The target was an ArsR-family DNA-binding transcriptional regulator from Cytophagales.

Target sequence: MDTKSLTRMAKSLSDPHRLLLLKEIAKGTNRGCPDLYEFVPISQPSMSQHLKSLTESGLIETYKEGRKMHLAINDEKLQEPTSFIQSLKSN

Starting minibinder sequence: QESKLARILRKQIKGLADFVAENADDDSKEAKIIVKAAKDTIKAYRELAKAAFGEDFVVTVGEKGGPIYDFLANN

Co-folded model of the target and the binder:
Amino acid sequence: MDTKSLTRMAKSLSDPHRLLLLKEIAKGTNRGCPDLYEFVPISQPSMSQHLKSLTESGLIETYKEGRKMHLAINDEKLQEPTSFIQSLKSN
Amino acid sequence: QESKLARILRKQIKGLADFVAENADDDSKEAKIIVKAAKDTIKAYRELAKAAFGEDFVVTVGEKGGPIYDFLANN
Repeated sequence: MDTKSLTRMAKSLSDPHRLLLLKEIAKGTNRGCPDLYEFVPISQPSMSQHLKSLTESGLIETYKEGRKMHLAINDEKLQEPTSFIQSLKSN
Repeated sequence: QESKLARILRKQIKGLADFVAENADDDSKEAKIIVKAAKDTIKAYRELAKAAFGEDFVVTVGEKGGPIYDFLANN
């Protein structure tokens, strides 16, 4: 993680729809993309764009379990900001 | 009783707030960029926590009550 990545993560989290997506994903239920439409009222193209942004920033992960795709919060990625700023103090 | 996500967000917000308080007086361009990124991350993590856990989410900062409390009260 570097300063550019930290800024990108913060910017990715500044969108109200992405926050709602993260909230629903964080509930720990087995939810795929179709289930998210019940809780986040956005179009399918917008949903795909938001999920792509969250995946590219590393904030969510996708994984296959059987025939279903699952979305999960990346707990390790969420912990990187303090690790990054602490590494700056060593320098 | 607290979820893993809530513990992570609380620890991150506290650590980032400490960093902001410790570096608020550094006028270098590099420090200002990083401090701004940290502030934006704190705000985003607080909004996520409020969305996920509601008003029951509180960042308790007993170790550095002054600077951390003042920052969180203003953001």

All structures and binding changes were computed by a model that scored predicted interfaces; none was measured.

## Mutant 1

Substituting L to F at position 5 and E to R at position 22, both in binder helix 1, was predicted to be neutral. The larger F5 settled against target A26, I73 and L78, which leucine had only grazed. Charge reversal removed the salt bridge to target K89, and binder L16 lost target I85. Gains and losses may have cancelled. The starting design remained the template, the best design so far.

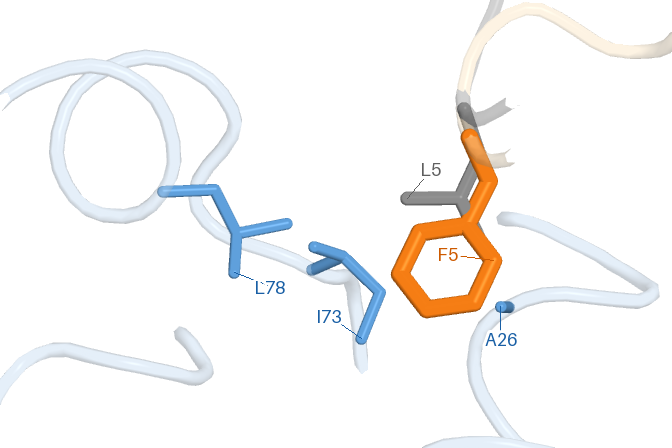
L to F at position 5 beside target A26, I73 and L78, with old side chains gray, new ones orange and target residues blue. Dashes in these pictures mark polar contacts in a single prediction; only those that persist from model to model count as bonds in the text.

## Mutant 2

With Q to I at position 12 (helix 1) and A to F at position 37 (helix 2), the mutant ranked far worse and could not be placed reliably. Binder Q12 had hydrogen-bonded to target T82 and the backbone of Q79 and T82, which isoleucine's side chain cannot do. Phenylalanine may also have been too bulky where binder A37 met target L6.

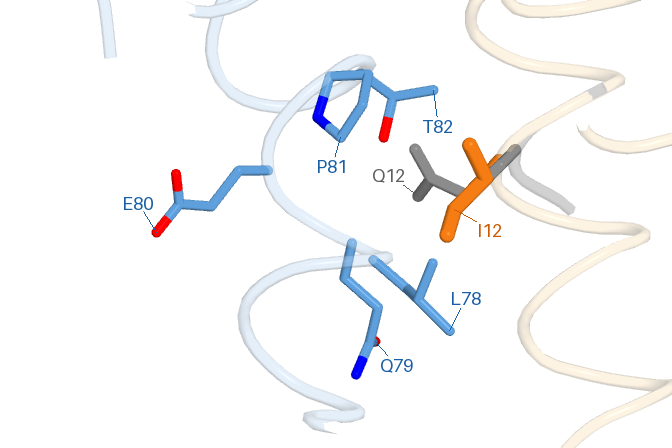
Q to I at position 12, overlaid on the template pose near target L78, Q79 and T82.

## Mutant 3

Combining Q to Y at position 12, A to S at position 37 and Y to M at position 45 was predicted to be strongly deleterious. No dependable binding mode emerged. Binder Y45, in helix 2, had lain against target M9, L13, L78 and P81 and hydrogen-bonded to the L78 backbone. Methionine lacks that hydroxyl, while tyrosine probably could not reproduce binder Q12's bonding geometry. Serine added polarity beside target L6.

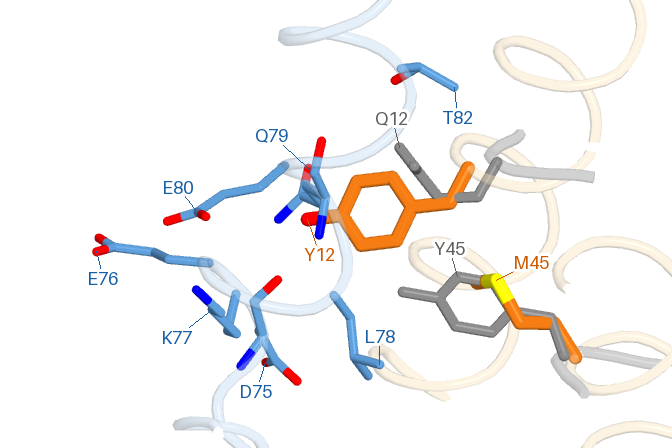
Q to Y at position 12 and Y to M at position 45, overlaid on the template pose near target L78, Q79 and T82.

## Mutant 4

L to K at position 5 with Y to E at position 45 ranked worse. The binder adopted a different pose, in which K5 made no persistent contact and E45 touched only target A10. Both substitutions put charge where the template faced largely nonpolar surface, a plausible cause.

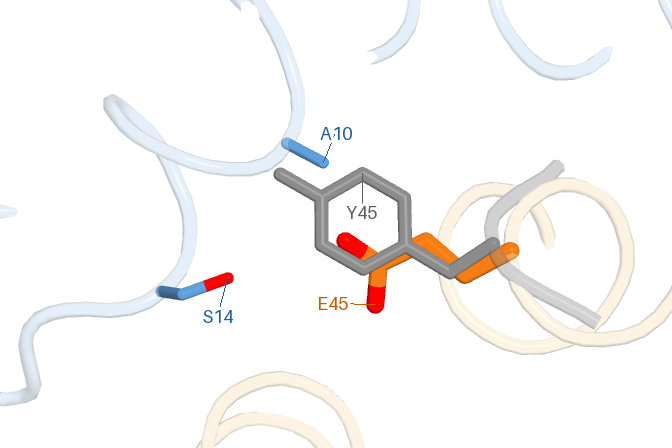
Y to E at position 45 near target A10 and S14, with the template overlaid on the new pose.

## Mutant 5

F to S at position 19, A to E at position 44 and A to T at position 51 together ranked far worse, leaving the pose uncertain. Binder F19 (helix 1) had covered target I85; in helix 2, A44 had met target L13 and A51 had brushed target K23. Losing the ring or placing a carboxylate against leucine could each have disrupted hydrophobic packing.

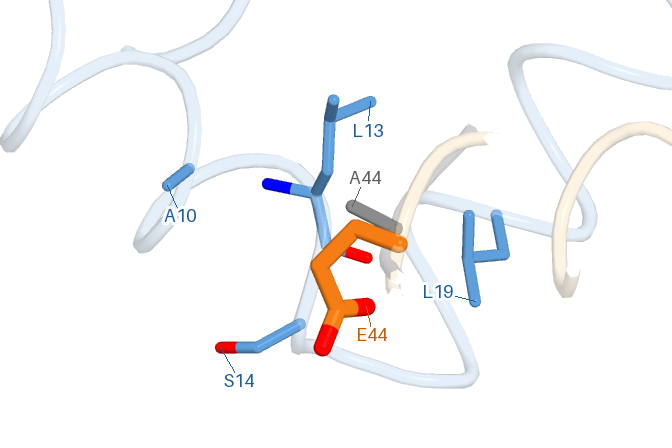
A to E at position 44 near target A10, L13, S14 and L19.

## Mutant 6

This mutant carried F to N at position 19, L to T at position 48 and A to Q at position 51, and was predicted to be highly deleterious. Its placement was unresolved. Binder L48, in helix 2, had nestled against target L19 and L22. Smaller, more polar residues at binder positions 19 and 48 probably left hydrophobic target surface poorly covered.

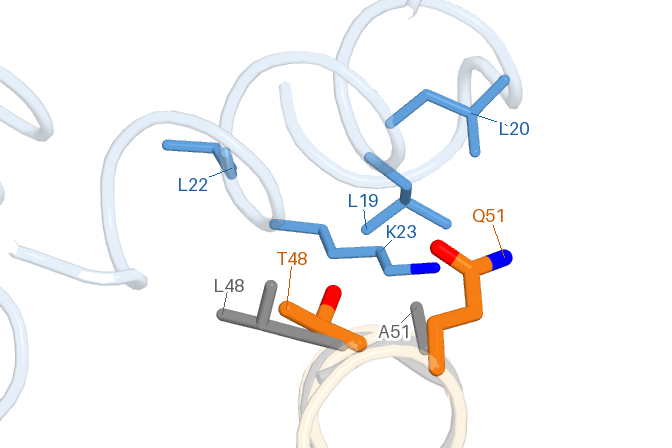
L to T at position 48 and A to Q at position 51, overlaid on the template pose near target L19, L22 and K23.

## Mutant 7

Changing Q to L at position 12 and G to A at position 15, both in helix 1, gave a far worse ranking and no reliable complex. Leucine resembles glutamine in size but lacks its hydrogen-bonding amide. Binder G15 had skimmed target T82 and I85, so an added methyl might also have crowded them.

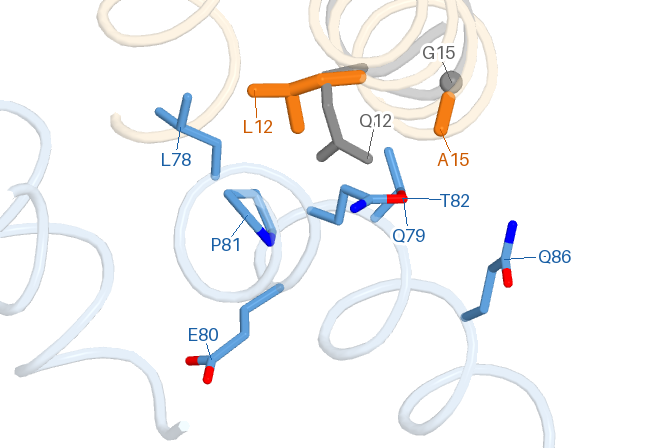
Q to L at position 12 and G to A at position 15, overlaid on the template pose near target Q79, T82 and Q86.

## Mutant 8

L to M at position 5, paired with Q to L at position 12, ranked far worse. The pose was again undetermined. Methionine was a conservative replacement at a marginal contact, so the lost bonds to target Q79 and T82 were the likelier cause, although the substitutions were not separated.

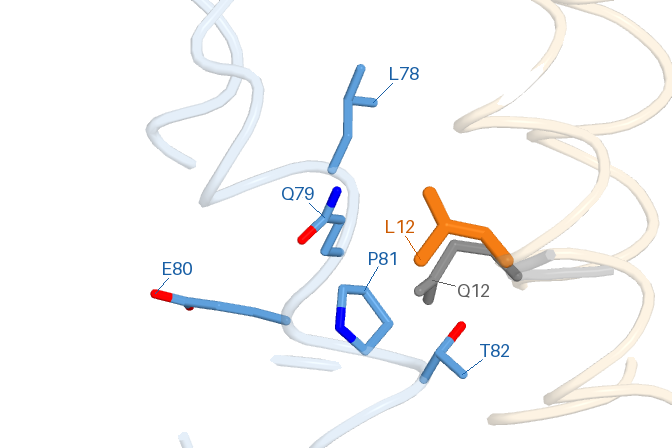
Q to L at position 12 beside target L78, Q79 and T82.

## Mutant 9

I to A at position 8, I to V at position 33 and A to L at position 44 were jointly predicted to be strongly deleterious. The model found no convincing arrangement. Alanine shortened a helix 1 side chain that had rested on target D75, L78 and Q79, while leucine may have overfilled the space beside target L13. Binder I33 (helix 2) had only grazed target T3.

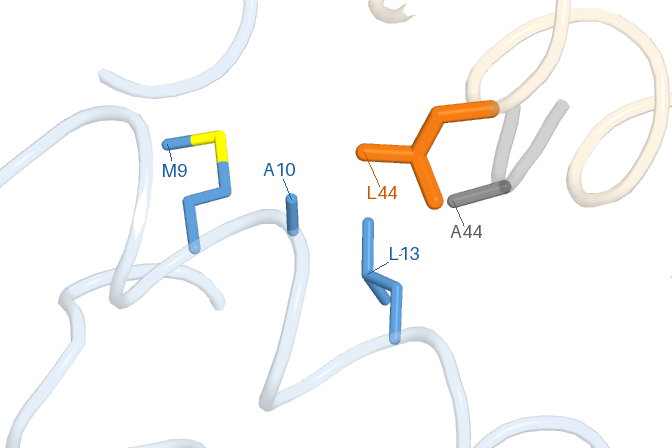
A to L at position 44 near target M9, A10 and L13.

## Mutant 10

F to V at position 53, in a loop, and V to I at position 59, in the binder's strand, ranked better. Neither original residue had held a stable contact. In a shifted pose, I59 packed against target I25, P34, L36 and L71 and formed a backbone hydrogen bond with L71, while V53 lightly touched target A26 and K27. Isoleucine suits strands, and its extra carbon may have helped it reach this hydrophobic patch.

Binder L5 and F19 also gained packing, whereas K4 and I8 lost some and Q12 lost its bond to the target Q79 backbone. This mutant became the template.

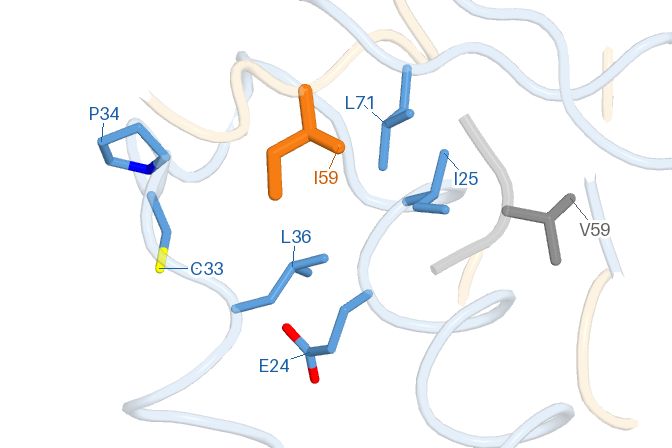
V to I at position 59 near target I25, P34, L36 and L71, with the previous template overlaid on the new pose.

## Mutant 11

Introducing L to V at position 9 (helix 1) and T to F at position 41 (helix 2) was predicted to be severely deleterious. Binder V9 lost leucine's faint contact with target L78. F41 pressed against target L6, M9, A10 and P81, where threonine had made little contact. However, the pose moved, and despite some restored contacts, binder L5, Q12 and F19 lost packing. The ring may have been too large.

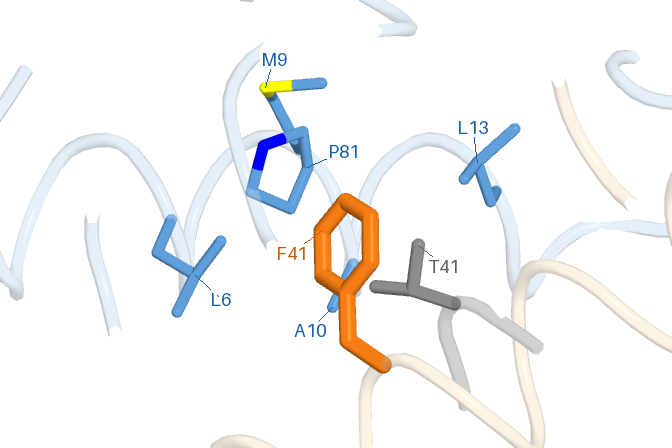
T to F at position 41 among target L6, M9, A10, L13 and P81.

## Mutant 12

Q to S at position 1, T to I at position 41 and V to T at position 58 were together predicted to be beneficial. The binder's first residue stayed off the interface. I41 turned threonine's glancing contacts with target L6, A10, L13 and P81 into firm packing, suggesting that a medium-sized aliphatic side chain fitted this nonpolar site.

In the strand, T58 met target Y63, replacing valine's contacts with target T29, H70 and A72. Binder D56 and K64 gained hydrogen bonds to target T29 and R67, respectively, while some packing was lost elsewhere. Individual contributions were unresolved, and all three substitutions entered the template.

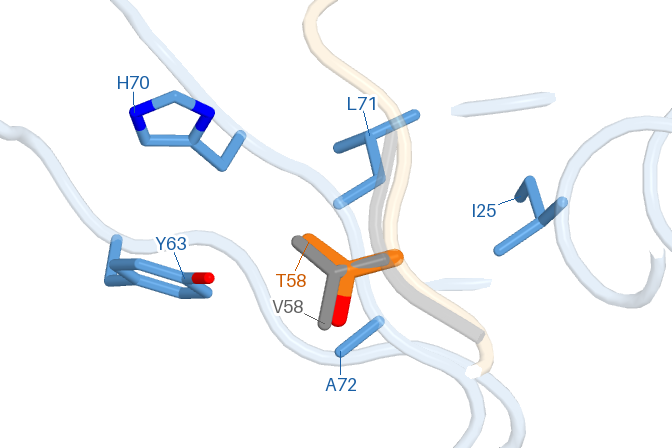
V to T at position 58 near target Y63, H70 and A72.

## Mutant 13

The mutant with Q to K at position 12, E to Y at position 47 and N to Y at position 75 ranked far worse. It had no well-defined pose. Tyrosine could not retain the salt bridge from binder E47 (helix 2) to target K23, and lysine may have disturbed the hydrogen bond to target T82. The binder's terminal N75 had contacted target K52.

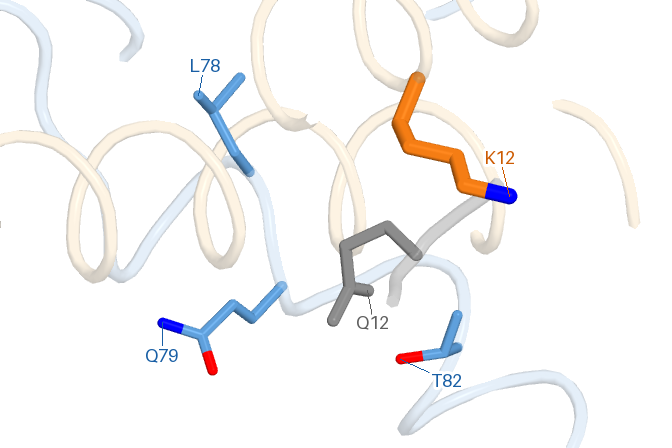
Q to K at position 12, overlaid on the template pose near target L78, Q79 and T82.

## Mutant 14

L to A at position 5 plus L to F at position 16, both in helix 1, proved strongly deleterious in the prediction. Binder A5 no longer reached target A26 and I73. F16 kept leucine's contacts with target P81, T82 and I85 and added L6, but the pose shifted. The salt bridge from binder K4 to target D75 broke, and binder I34 and I41 lost packing. Shrinking one side chain while enlarging another may have unseated the helix.

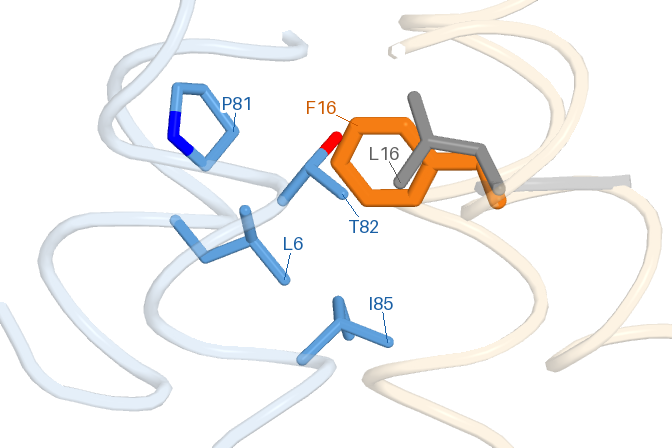
L to F at position 16 beside target L6, P81, T82 and I85.

## Mutant 15

I to M at position 8, A to I at position 37 and L to K at position 48 ranked far worse, with no trustworthy placement. Isoleucine may have crowded target L6, and lysine brought positive charge toward target L19, L22 and K23. Flexible methionine might also have fitted target D75 and Q79 less snugly.

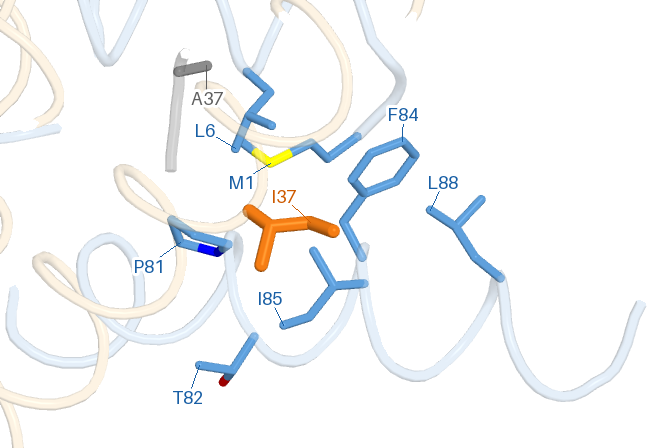
A to I at position 37, overlaid on the template pose near target L6, P81, F84 and I85.

## Mutant 16

A to P at position 44 with L to Q at position 48 was predicted to be highly deleterious, and the complex was unresolved. Proline probably distorted binder helix 2 where alanine had met target L13, while glutamine offered a polar amide to target L19 and L22.

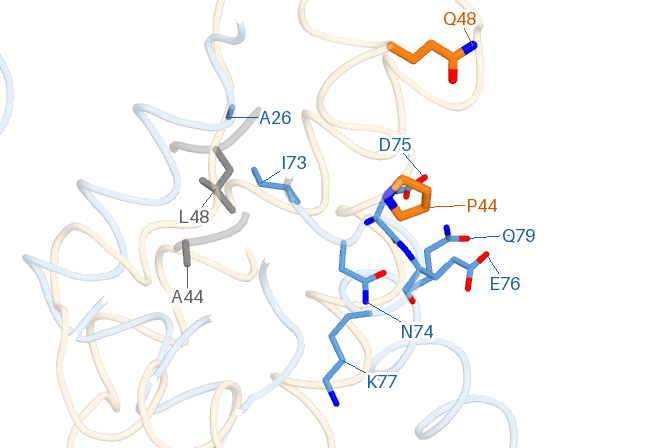
A to P at position 44 and L to Q at position 48, overlaid on the template pose with target A26, I73 and D75.

## Resulting design and target preferences

Mutant 12 was the best overall, ranking far better than the starting design with a confidently predicted interface. It carried the substitutions from mutants 10 and 12.

Final sequence: SESKLARILRKQIKGLADFVAENADDDSKEAKIIVKAAKDIIKAYRELAKAAVGEDFTITVGEKGGPIYDFLANN

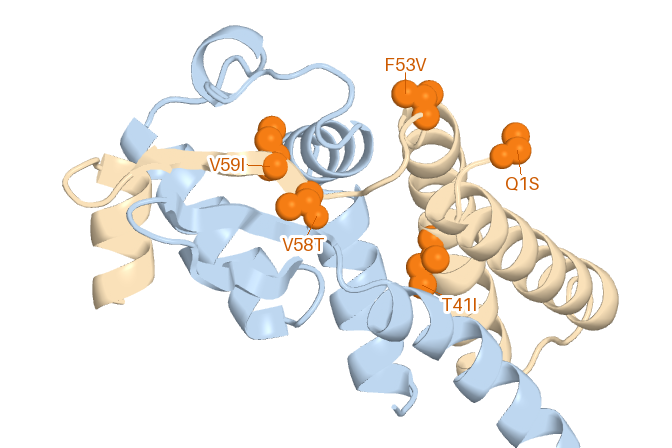
The final complex, with the target pale blue, the binder pale orange and side chains differing from the start as orange spheres.

The predictions favored fitted hydrophobic side chains: binder I41 against target L6, A10, L13 and P81, binder L48 against target L19 and L22, and binder I59 against target I25 and L36. Binder L5, I8, L16 and F19 extended this packing along helix 1, and the strand paired with the backbone of target M69 and L71.

The favored polar anchors were binder Q12, hydrogen-bonded to target T82, and binder Y45, bonded to the target L78 backbone. Salt bridges joined binder K4, E22 and E47 to target D75, K89 and K23, respectively, although E22 was lost in a neutral mutant.

Because substitutions were always combined, single-position preferences remained inferences. The predictions favored keeping glutamine at binder position 12, tyrosine at 45 and alanine at 37 and 44, and avoiding polar residues at 19 and 48, phenylalanine at 16 or 41, and proline within helix 2.